User: How can a small helical binder cover a site where greasy side chains lie among acidic ones? My target is an aminoglycoside phosphotransferase domain-containing protein from Exiguobacterium.

Target: MTREEWIQSFDLDVAEIFSVTDSYSSEVDRLVLRDGRTVFLKRPYTADKWYREHGWLTYLASRVAVPKILMAARPTEQTTGAFVLEALAGSTIEKVTPELVSQIGRLHATLHTCTREAYGDFEENGFTAFTSQDWRVFRNAKMTSFEPAIQQVLPPALYQAAFTELKRRERELPEPSRPVAVHLDFRLGNLLADGGNLTGLIDFETSRFGATEIDFTKLDRDVFQGGSALLGAYQNGYGQIRTPEPIEVYLPYYRLFEALTGIGWCVQRGLAQHQQFFDNNHARLLIELERTSIFEER

Starting minibinder: MSKEILEILKEALYIVDKIIEKIINILFEIYKEAKTKDKKERKKLKKEFKILVRIIVFLYSIANKIYKEIKKIEK

Backbone model:
Amino acid sequence: MTREEWIQSFDLDVAEIFSVTDSYSSEVDRLVLRDGRTVFLKRPYTADKWYREHGWLTYLASRVAVPKILMAARPTEQTTGAFVLEALAGSTIEKVTPELVSQIGRLHATLHTCTREAYGDFEENGFTAFTSQDWRVFRNAKMTSFEPAIQQVLPPALYQAAFTELKRRERELPEPSRPVAVHLDFRLGNLLADGGNLTGLIDFETSRFGATEIDFTKLDRDVFQGGSALLGAYQNGYGQIRTPEPIEVYLPYYRLFEALTGIGWCVQRGLAQHQQFFDNNHARLLIELERTSIFEER
Amino acid sequence: MSKEILEILKEALYIVDKIIEKIINILFEIYKEAKTKDKKERKKLKKEFKILVRIIVFLYSIANKIYKEIKKIEK
């Protein structure tokens, strides 16, 4: 169904339509209704994306500040479904203060208090546990899916060094946490703020019940590399709700992991269309390689 | 005028990308060489590697700025 057919089907009285760019899993449109309200029409590209986000938004509605589902149409044989979301106040965060970062930490900890007995996800029939309950299997499957693409663009010696170092850093990771709600794309672009106050968290198309370790990687890029004061503010806010995580223990592994998976992602999608993201991740990889054991005595 | 500027920007991007390629090849040789060297030589090679990484990071920032200008004109 087209955007216009969905608007008619939901009986929405729309005054203006603005397409939201930079969505890779859904078509997203901001709708200004004639009564002045703003809502979002979200049309996932696949049925599994619909079930995941719908399940997460429904589950989190009473637990974390997330958009309310106003209307929903389930996937059929002919459509991948759609839903209409409330618009949270404010806009995505581009600049941070220690005060806002503390609020981000508190919200993230609140999300991590949402526990389950098994690693898993929301599917058509509700929660479904992963076949393996070893979190390392889930984490490593993501890397394995990118390895051929990464190998295409790295010189063999650098490829070998990167993956040898990745395995070395993996051995320094503590045991994975019990299954908790993890966003897997927890970054400033998925957080909304109004007047310096956090209003909520969006975009649950990648969320899982998983281990906390993986959920800090985007904040390292967006916030923690801005200085120790910001990491301290985050940990202080996080600590109001849940025992602070040893983020500094996770980050050496995940900096290298993120650089490699980012390179692989760009190659799979086409380098020319994603050149800036590729360049950024390639630079991150090179920085991490200068820290390898071959240059440092072990 | 826009077409002429666009051609100049595309040529500049090509040159920057070629310089980056050459430096990456040098990094590969330094990394390979470091595997067979003693502690003193590895420390020297690490310094060289670090300098070239900083140059690549700078060149990537330049390439990204050129790319963004190209996209503005092509709109």
């Amino acid at each position: 169904m087209t955007r216009e057919e969905w608007i008619q089907s939901f009986d929405l009285d729309v005054a203006e339509i603005f397409s939201v760019t930079d969505s890779y899993s859904s078509e997203v449109d901001r709708l200004v209704l004639r009564d002045g309200r703003t809502v979002f029409l979200k049309r996932p590209y696949t049925a599994d994306k619909w079930y995941r986000e719908h399940g997460w938004l429904t589950y989190l509605a009473s637990r974390v500040a997330v958009p309310k589902i106003l209307m929903a149409a389930r996937p059929t044989e002919q459509t991948t479904g759609a839903f209409v979301l409330e618009a949270l106040a404010g806009s995505t965060i581009e600049k941070v203060t220690p005060e806002l970062v503390s609020q981000i930490g508190r919200l993230h900890a609140t999300l991590h208090t949402c526990t389950r007995e098994a690693y898993g996800d929301f599917e058509e029939n509700g929660f479904t546990a992963f076949t393996s309950q070893d979190w390392r299997v889930f984490r490593n499957a993501k890397m394995t899916s990118f390895e051929p693409a990464i190998q295409q663009v790295l010189p063999p010696a650098l490829y070998q060094a990167a993956f040898t170092e990745l395995k070395r850093r993996e051995r320094e990771l503590p045991e994975p946490s019990r299954p908790v709600a993890v966003h897997l794309d927890f970054r400033l672009g998925n957080l909304l703020a109004d007047g310096g106050n956090l209003t909520g968290l969006i975009d649950f198309e990648t969320s899982r019940f998983g281990a906390t370790e993986i959920d800090f990687t985007k904040l390292d890029r967006d916030v923690f590399q801005g200085g120790s004061a910001l990491l301290g503010a985050y940990q202080n806010g996080y600590g109001q709700i849940r025992t602070p995580e040893p983020i500094e223990v996770y980050l050496p592994y995940y900096r290298l992991f993120e650089a490699l998976t980012g390179i692989g992602w760009c190659v799979q999608r086409g380098l020319a269309q994603h050149q800036q993201f590729f360049d950024n991740n390639h630079a991150r990889l090179l920085i991490e390689l200068e820290r390898t054991s071959i240059f440092e005595e072990r | 005028m826009s077409k002429e500027i666009l051609e100049i920007l595309k040529e500049a991007l090509y040159i920057v990308d070629k310089i980056i390629e050459k430096i990456i090849n040098i990094l590969f040789e330094i990394y390979k060489e470091a595997k067979t060297k003693d502690k003193k030589e590895r420390k020297k090679l690490k310094k060289e590697f670090k300098i070239l990484v900083r140059i690549i990071v700078f060149l990537y920032s330049i390439a990204n700025k050129i790319y963004k200008e190209i996209k503005k004109i092509e709109k």

Reply: It has to bury nonpolar surface without stranding charges away from water or a partner. The structures and outcomes here are all predictions, with no measurements behind them. Positions up to 75 are the binder's, and the higher numbers I cite are the target's.

User: What about lysine 43 to arginine with lysine 46 to leucine?

Reply: Lys43 has no steady contact, while Lys46 lies against the target's Phe295 and pairs with Glu296. The variant ranks far better and becomes the baseline. Arg43 forms a salt bridge with Glu297, and Leu46 rests on Glu290 and Phe295. Leucine probably suits the aromatic ring, though either substitution could contribute.

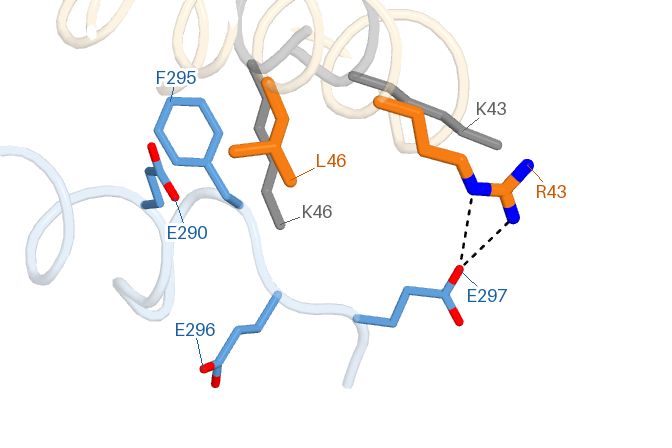
Lysine 46 to leucine and lysine 43 to arginine (old side chains gray, new orange), with target Glu290, Phe295, Glu296 and Glu297 in blue. In every panel, a dashed line is a polar contact in that particular model; the text goes by what most predictions agree on, which may be fewer bonds.

User: Alanine 34 to serine with leucine 46 to lysine?

Reply: Both old residues touch Phe295, and Leu46 also meets Glu290. This is a large predicted loss, so the baseline stays. The binder cannot be placed confidently, leaving added polarity beside Phe295 as only a possible cause.

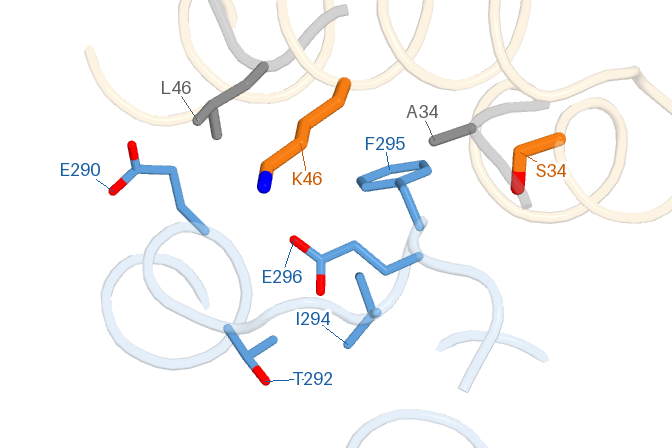
Leucine 46 to lysine and alanine 34 to serine, near target Glu290 and Phe295.

User: Asparagine 64 to serine with tyrosine 67 to arginine?

Reply: Asn64 touches Gln276, and Tyr67 hydrogen-bonds to the backbone of Ala272. The variant is superior by the score, and both substitutions carry forward. Ser64 hydrogen-bonds to Gln276, while Arg67 lies along Gln275 and pairs with Asp279. Together they seem to match this polar patch better.

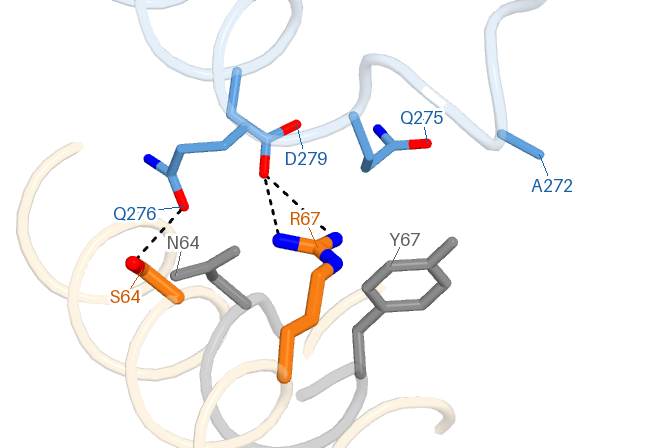
Tyrosine 67 to arginine and asparagine 64 to serine, near target Gln275, Gln276 and Asp279.

User: How does leucine 46 to asparagine fare?

Reply: Leu46 sits against Glu290 and Phe295. The variant ranks far worse and is dropped. Asn46 still touches Phe295 and hydrogen-bonds to the Glu290 backbone, but the binder's Arg54 loses its salt bridge to Glu290. A hydrogen bond apparently cannot replace leucine's nonpolar fit.

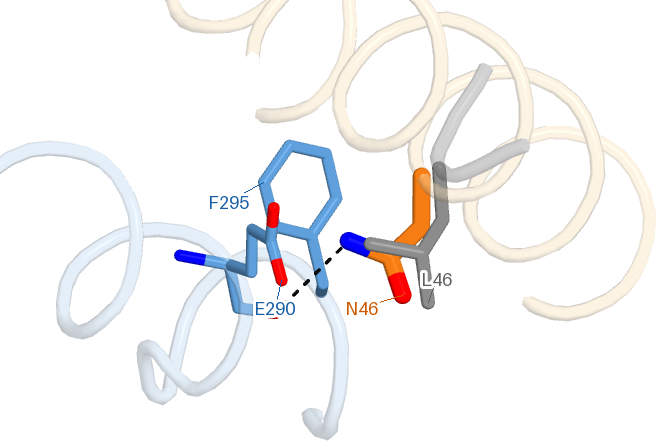
Leucine 46 to asparagine, beside target Glu290 and Phe295.

User: Lysine 39 to phenylalanine with leucine 46 to isoleucine?

Reply: In the baseline, Lys39 touches Arg298, and Leu46 spans Glu290 and Phe295. By the model, this variant is much less likely to bind. Phe39 meets Glu297, Ile46 keeps only Phe295, and the binder loses its links from Tyr31 to Thr292 and from Arg54 to Glu290. Isoleucine's branching near the backbone may fit poorly, though Phe39 could share the blame. Neither is kept.

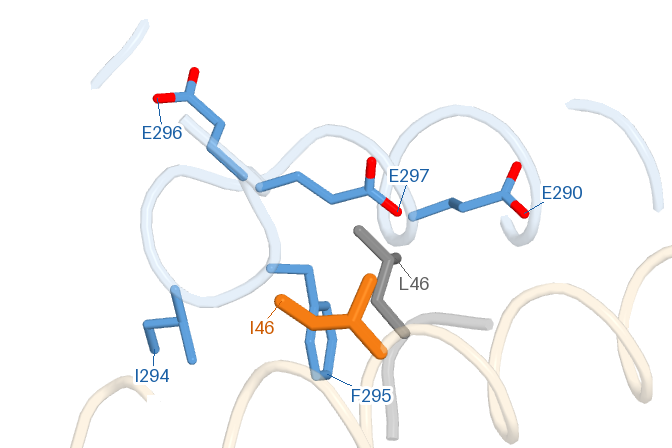
Leucine 46 to isoleucine, near target Glu290 and Phe295.

User: Valine 53 to phenylalanine with arginine 54 to lysine?

Reply: Val53 nestles against Leu286 and Ile287, and Arg54 pairs with Glu290. The result is far inferior by the score and is set aside. No reliable arrangement emerges, so crowding by the larger ring is only a guess.

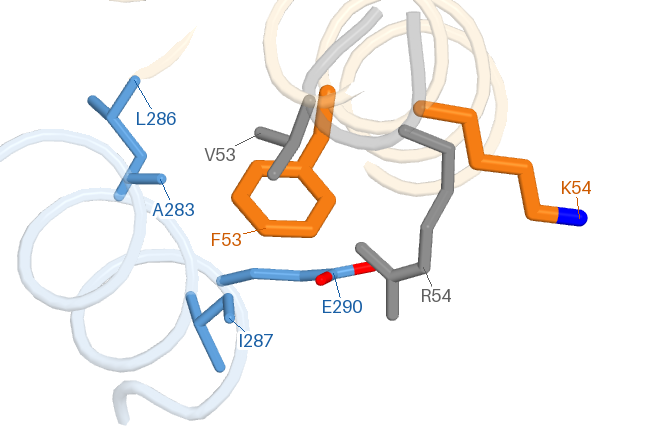
Valine 53 to phenylalanine and arginine 54 to lysine, near target Leu286, Ile287 and Glu290.

User: Phenylalanine 49 to valine with lysine 50 to histidine?

Reply: Phe49 covers Leu289, Glu290 and Phe295, and Lys50 leans on Glu290. The variant is expected to be a much weaker binder, so the baseline holds. His50 hydrogen-bonds to Glu290, but Val49 only grazes that residue, and Tyr31 loses Ala161 and Thr292. Valine probably leaves the nonpolar patch underfilled.

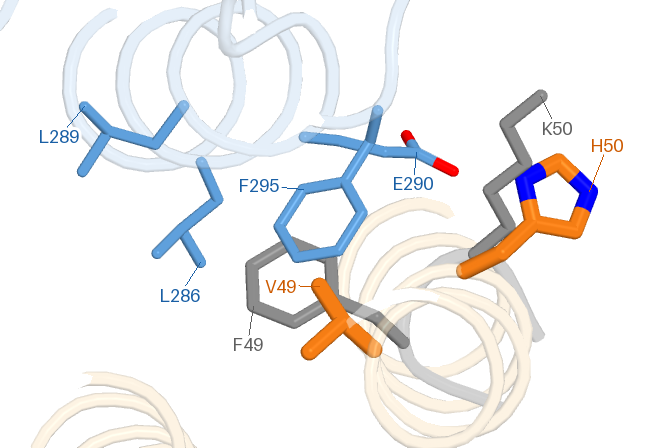
Phenylalanine 49 to valine and lysine 50 to histidine, near target Leu289, Glu290 and Phe295.

User: And leucine 45 to valine?

Reply: Leu45 only brushes Phe295. The predicted loss is large, and leucine stays. Val45 settles against Phe295 and the binder's Phe28 gains Pro156, while Val53 loses Ile287. These contacts do not explain so large a drop.

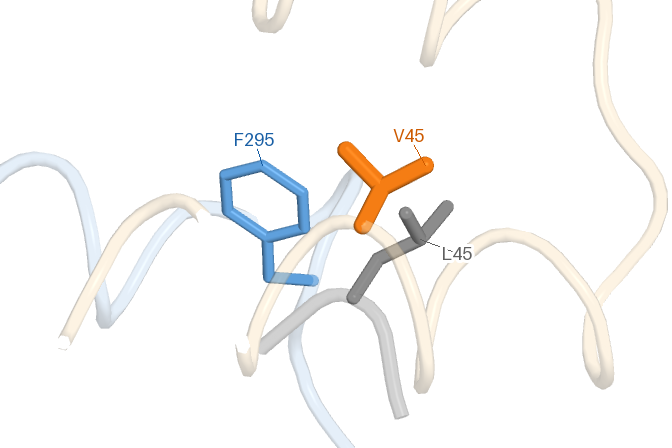
Leucine 45 to valine, beside target Phe295.

User: What happens with arginine 54 to glutamate?

Reply: Arg54 forms a salt bridge with Glu290. The variant ranks worse and is not kept. Glu54 finds no steady partner, so losing the charge pairing is the likely cost.

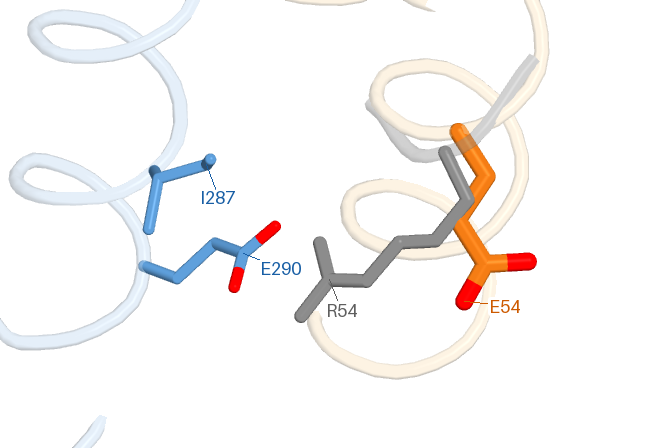
Arginine 54 to glutamate, near target Ile287 and Glu290.

User: Phenylalanine 28 to methionine?

Reply: Phe28 rests on Ala157. The substitution is a predicted gain and joins the baseline. Met28 reaches both Ala157 and Leu158, although Tyr31 loses its hydrogen bond to Thr292. A flexible nonpolar chain may follow this surface better than a rigid ring.

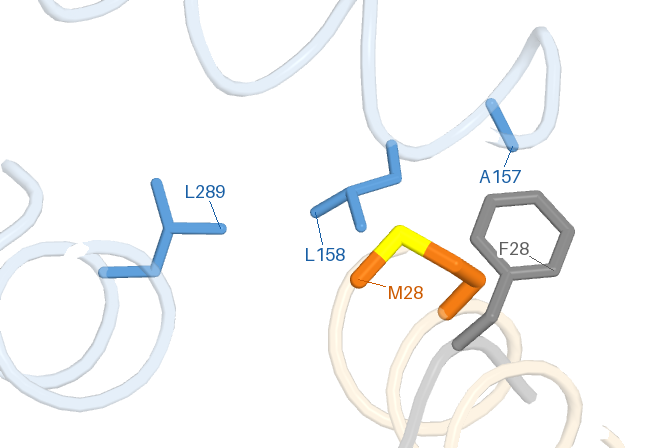
Phenylalanine 28 to methionine, near target Ala157 and Leu158.

User: Valine 53 to threonine with tyrosine 60 to asparagine?

Reply: Val53 touches Leu286 and Ile287, while Tyr60 lies across Asp279, His282 and Ala283, hydrogen-bonding to the histidine. The variant ranks about the same, leaving the baseline unchanged. Thr53 keeps Leu286, and Asn60 touches Asp279 and hydrogen-bonds to its backbone. Threonine's valine-like shape and the new bond may make up for the lost contacts.

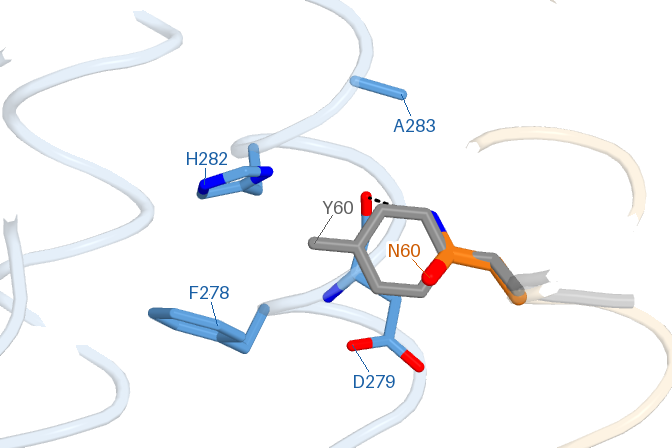
Tyrosine 60 to asparagine, near target Asp279, His282 and Ala283.

User: How about lysine 50 to aspartate?

Reply: Lys50 lies against Glu290. By the model, the variant is less likely to bind, so lysine remains. Asp50 puts a negative charge against Glu290, and Arg54's salt bridge disappears, which suggests repulsion.

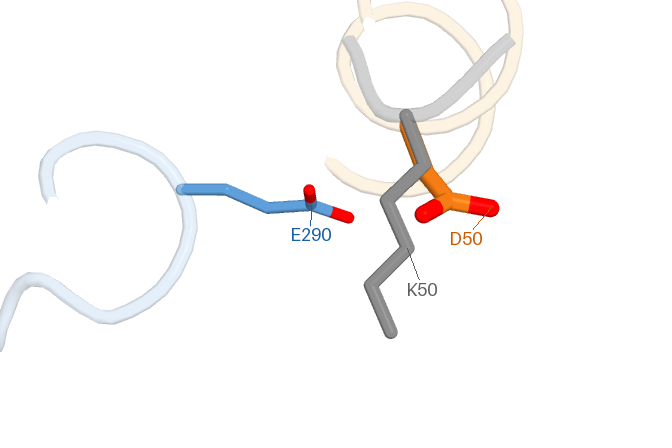
Lysine 50 to aspartate, beside target Glu290.

User: Methionine 28 to tyrosine with phenylalanine 49 to tryptophan?

Reply: Met28 contacts Ala157 and Leu158, and Phe49 contacts Leu289, Glu290 and Phe295. This pair ranks far worse and is discarded. Tyr28 meets Pro155 and Leu158. Trp49 keeps phenylalanine's partners and adds Leu286, hydrogen-bonding to its backbone, while Tyr31 loses Thr292. The bulkier rings may disturb the fit, but their effects cannot be separated.

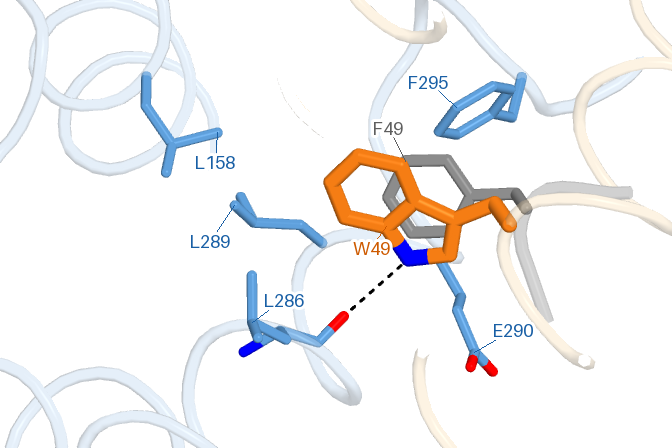
Phenylalanine 49 to tryptophan, near target Leu286, Leu289, Glu290 and Phe295.

User: Isoleucine 24 to histidine with arginine 67 to histidine?

Reply: Ile24 touches His282, while Arg67 meets Gln275 and pairs with Asp279. A much weaker binder is expected, and neither substitution is retained. There is no dependable structure to inspect, but histidine is more polar than isoleucine and, being mostly neutral, may replace arginine poorly.

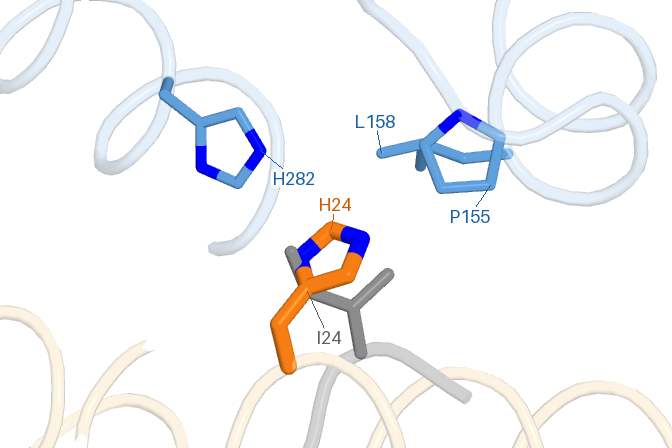
Isoleucine 24 to histidine, near target Pro155, Leu158 and His282.

User: Arginine 42 to tryptophan?

Reply: Arg42 only skims Ile294, Phe295 and Glu297. By the score, the variant is far inferior, so the baseline stands. Trp42 lies on Phe295, Glu296 and Glu297, while Tyr31 loses Phe295. The new ring may disrupt a more useful contact.

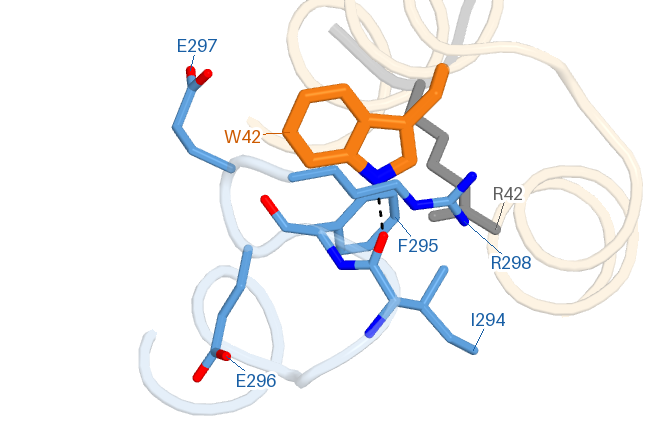
Arginine 42 to tryptophan, near target Phe295, Glu296 and Glu297.

User: Which design is best overall?

Reply: It combines phenylalanine 28 to methionine, lysine 43 to arginine, lysine 46 to leucine, asparagine 64 to serine and tyrosine 67 to arginine. It ranks far better than the start, with a confidently predicted interface.

Final design: MSKEILEILKEALYIVDKIIEKIINILMEIYKEAKTKDKKERRKLLKEFKILVRIIVFLYSIASKIRKEIKKIEK

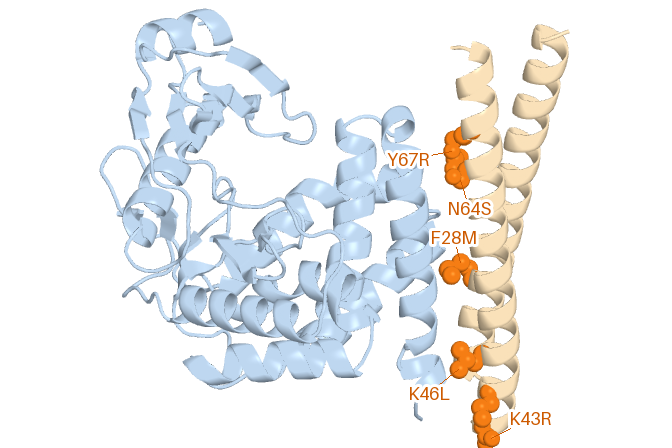
The final complex, with the target pale blue, the binder pale orange and the substituted side chains as orange spheres.

User: So what does this target want from a binder?

Reply: The predictions favor closely fitted nonpolar contact. The binder's Tyr31, Ala34, Leu46 and Phe49 surround the target's Phe295, while Leu27, Val53 and Ile56 cover Leu286. Ile24 meets His282, and flexible Met28 suits Ala157 and Leu158. Around these, the predictions favor positive side chains by the target's acids, with Lys50 and Arg54 at Glu290 and Arg67 at Asp279, plus a small hydrogen-bonding Ser64 at Gln276. Positions 53 and 60 tolerate threonine and asparagine together.

They disfavor acids near Glu290, polar residues at 46, valine at 45 and tryptophan at 42. Paired substitutions also caution, less conclusively, against resizing Phe49 or enlarging Val53.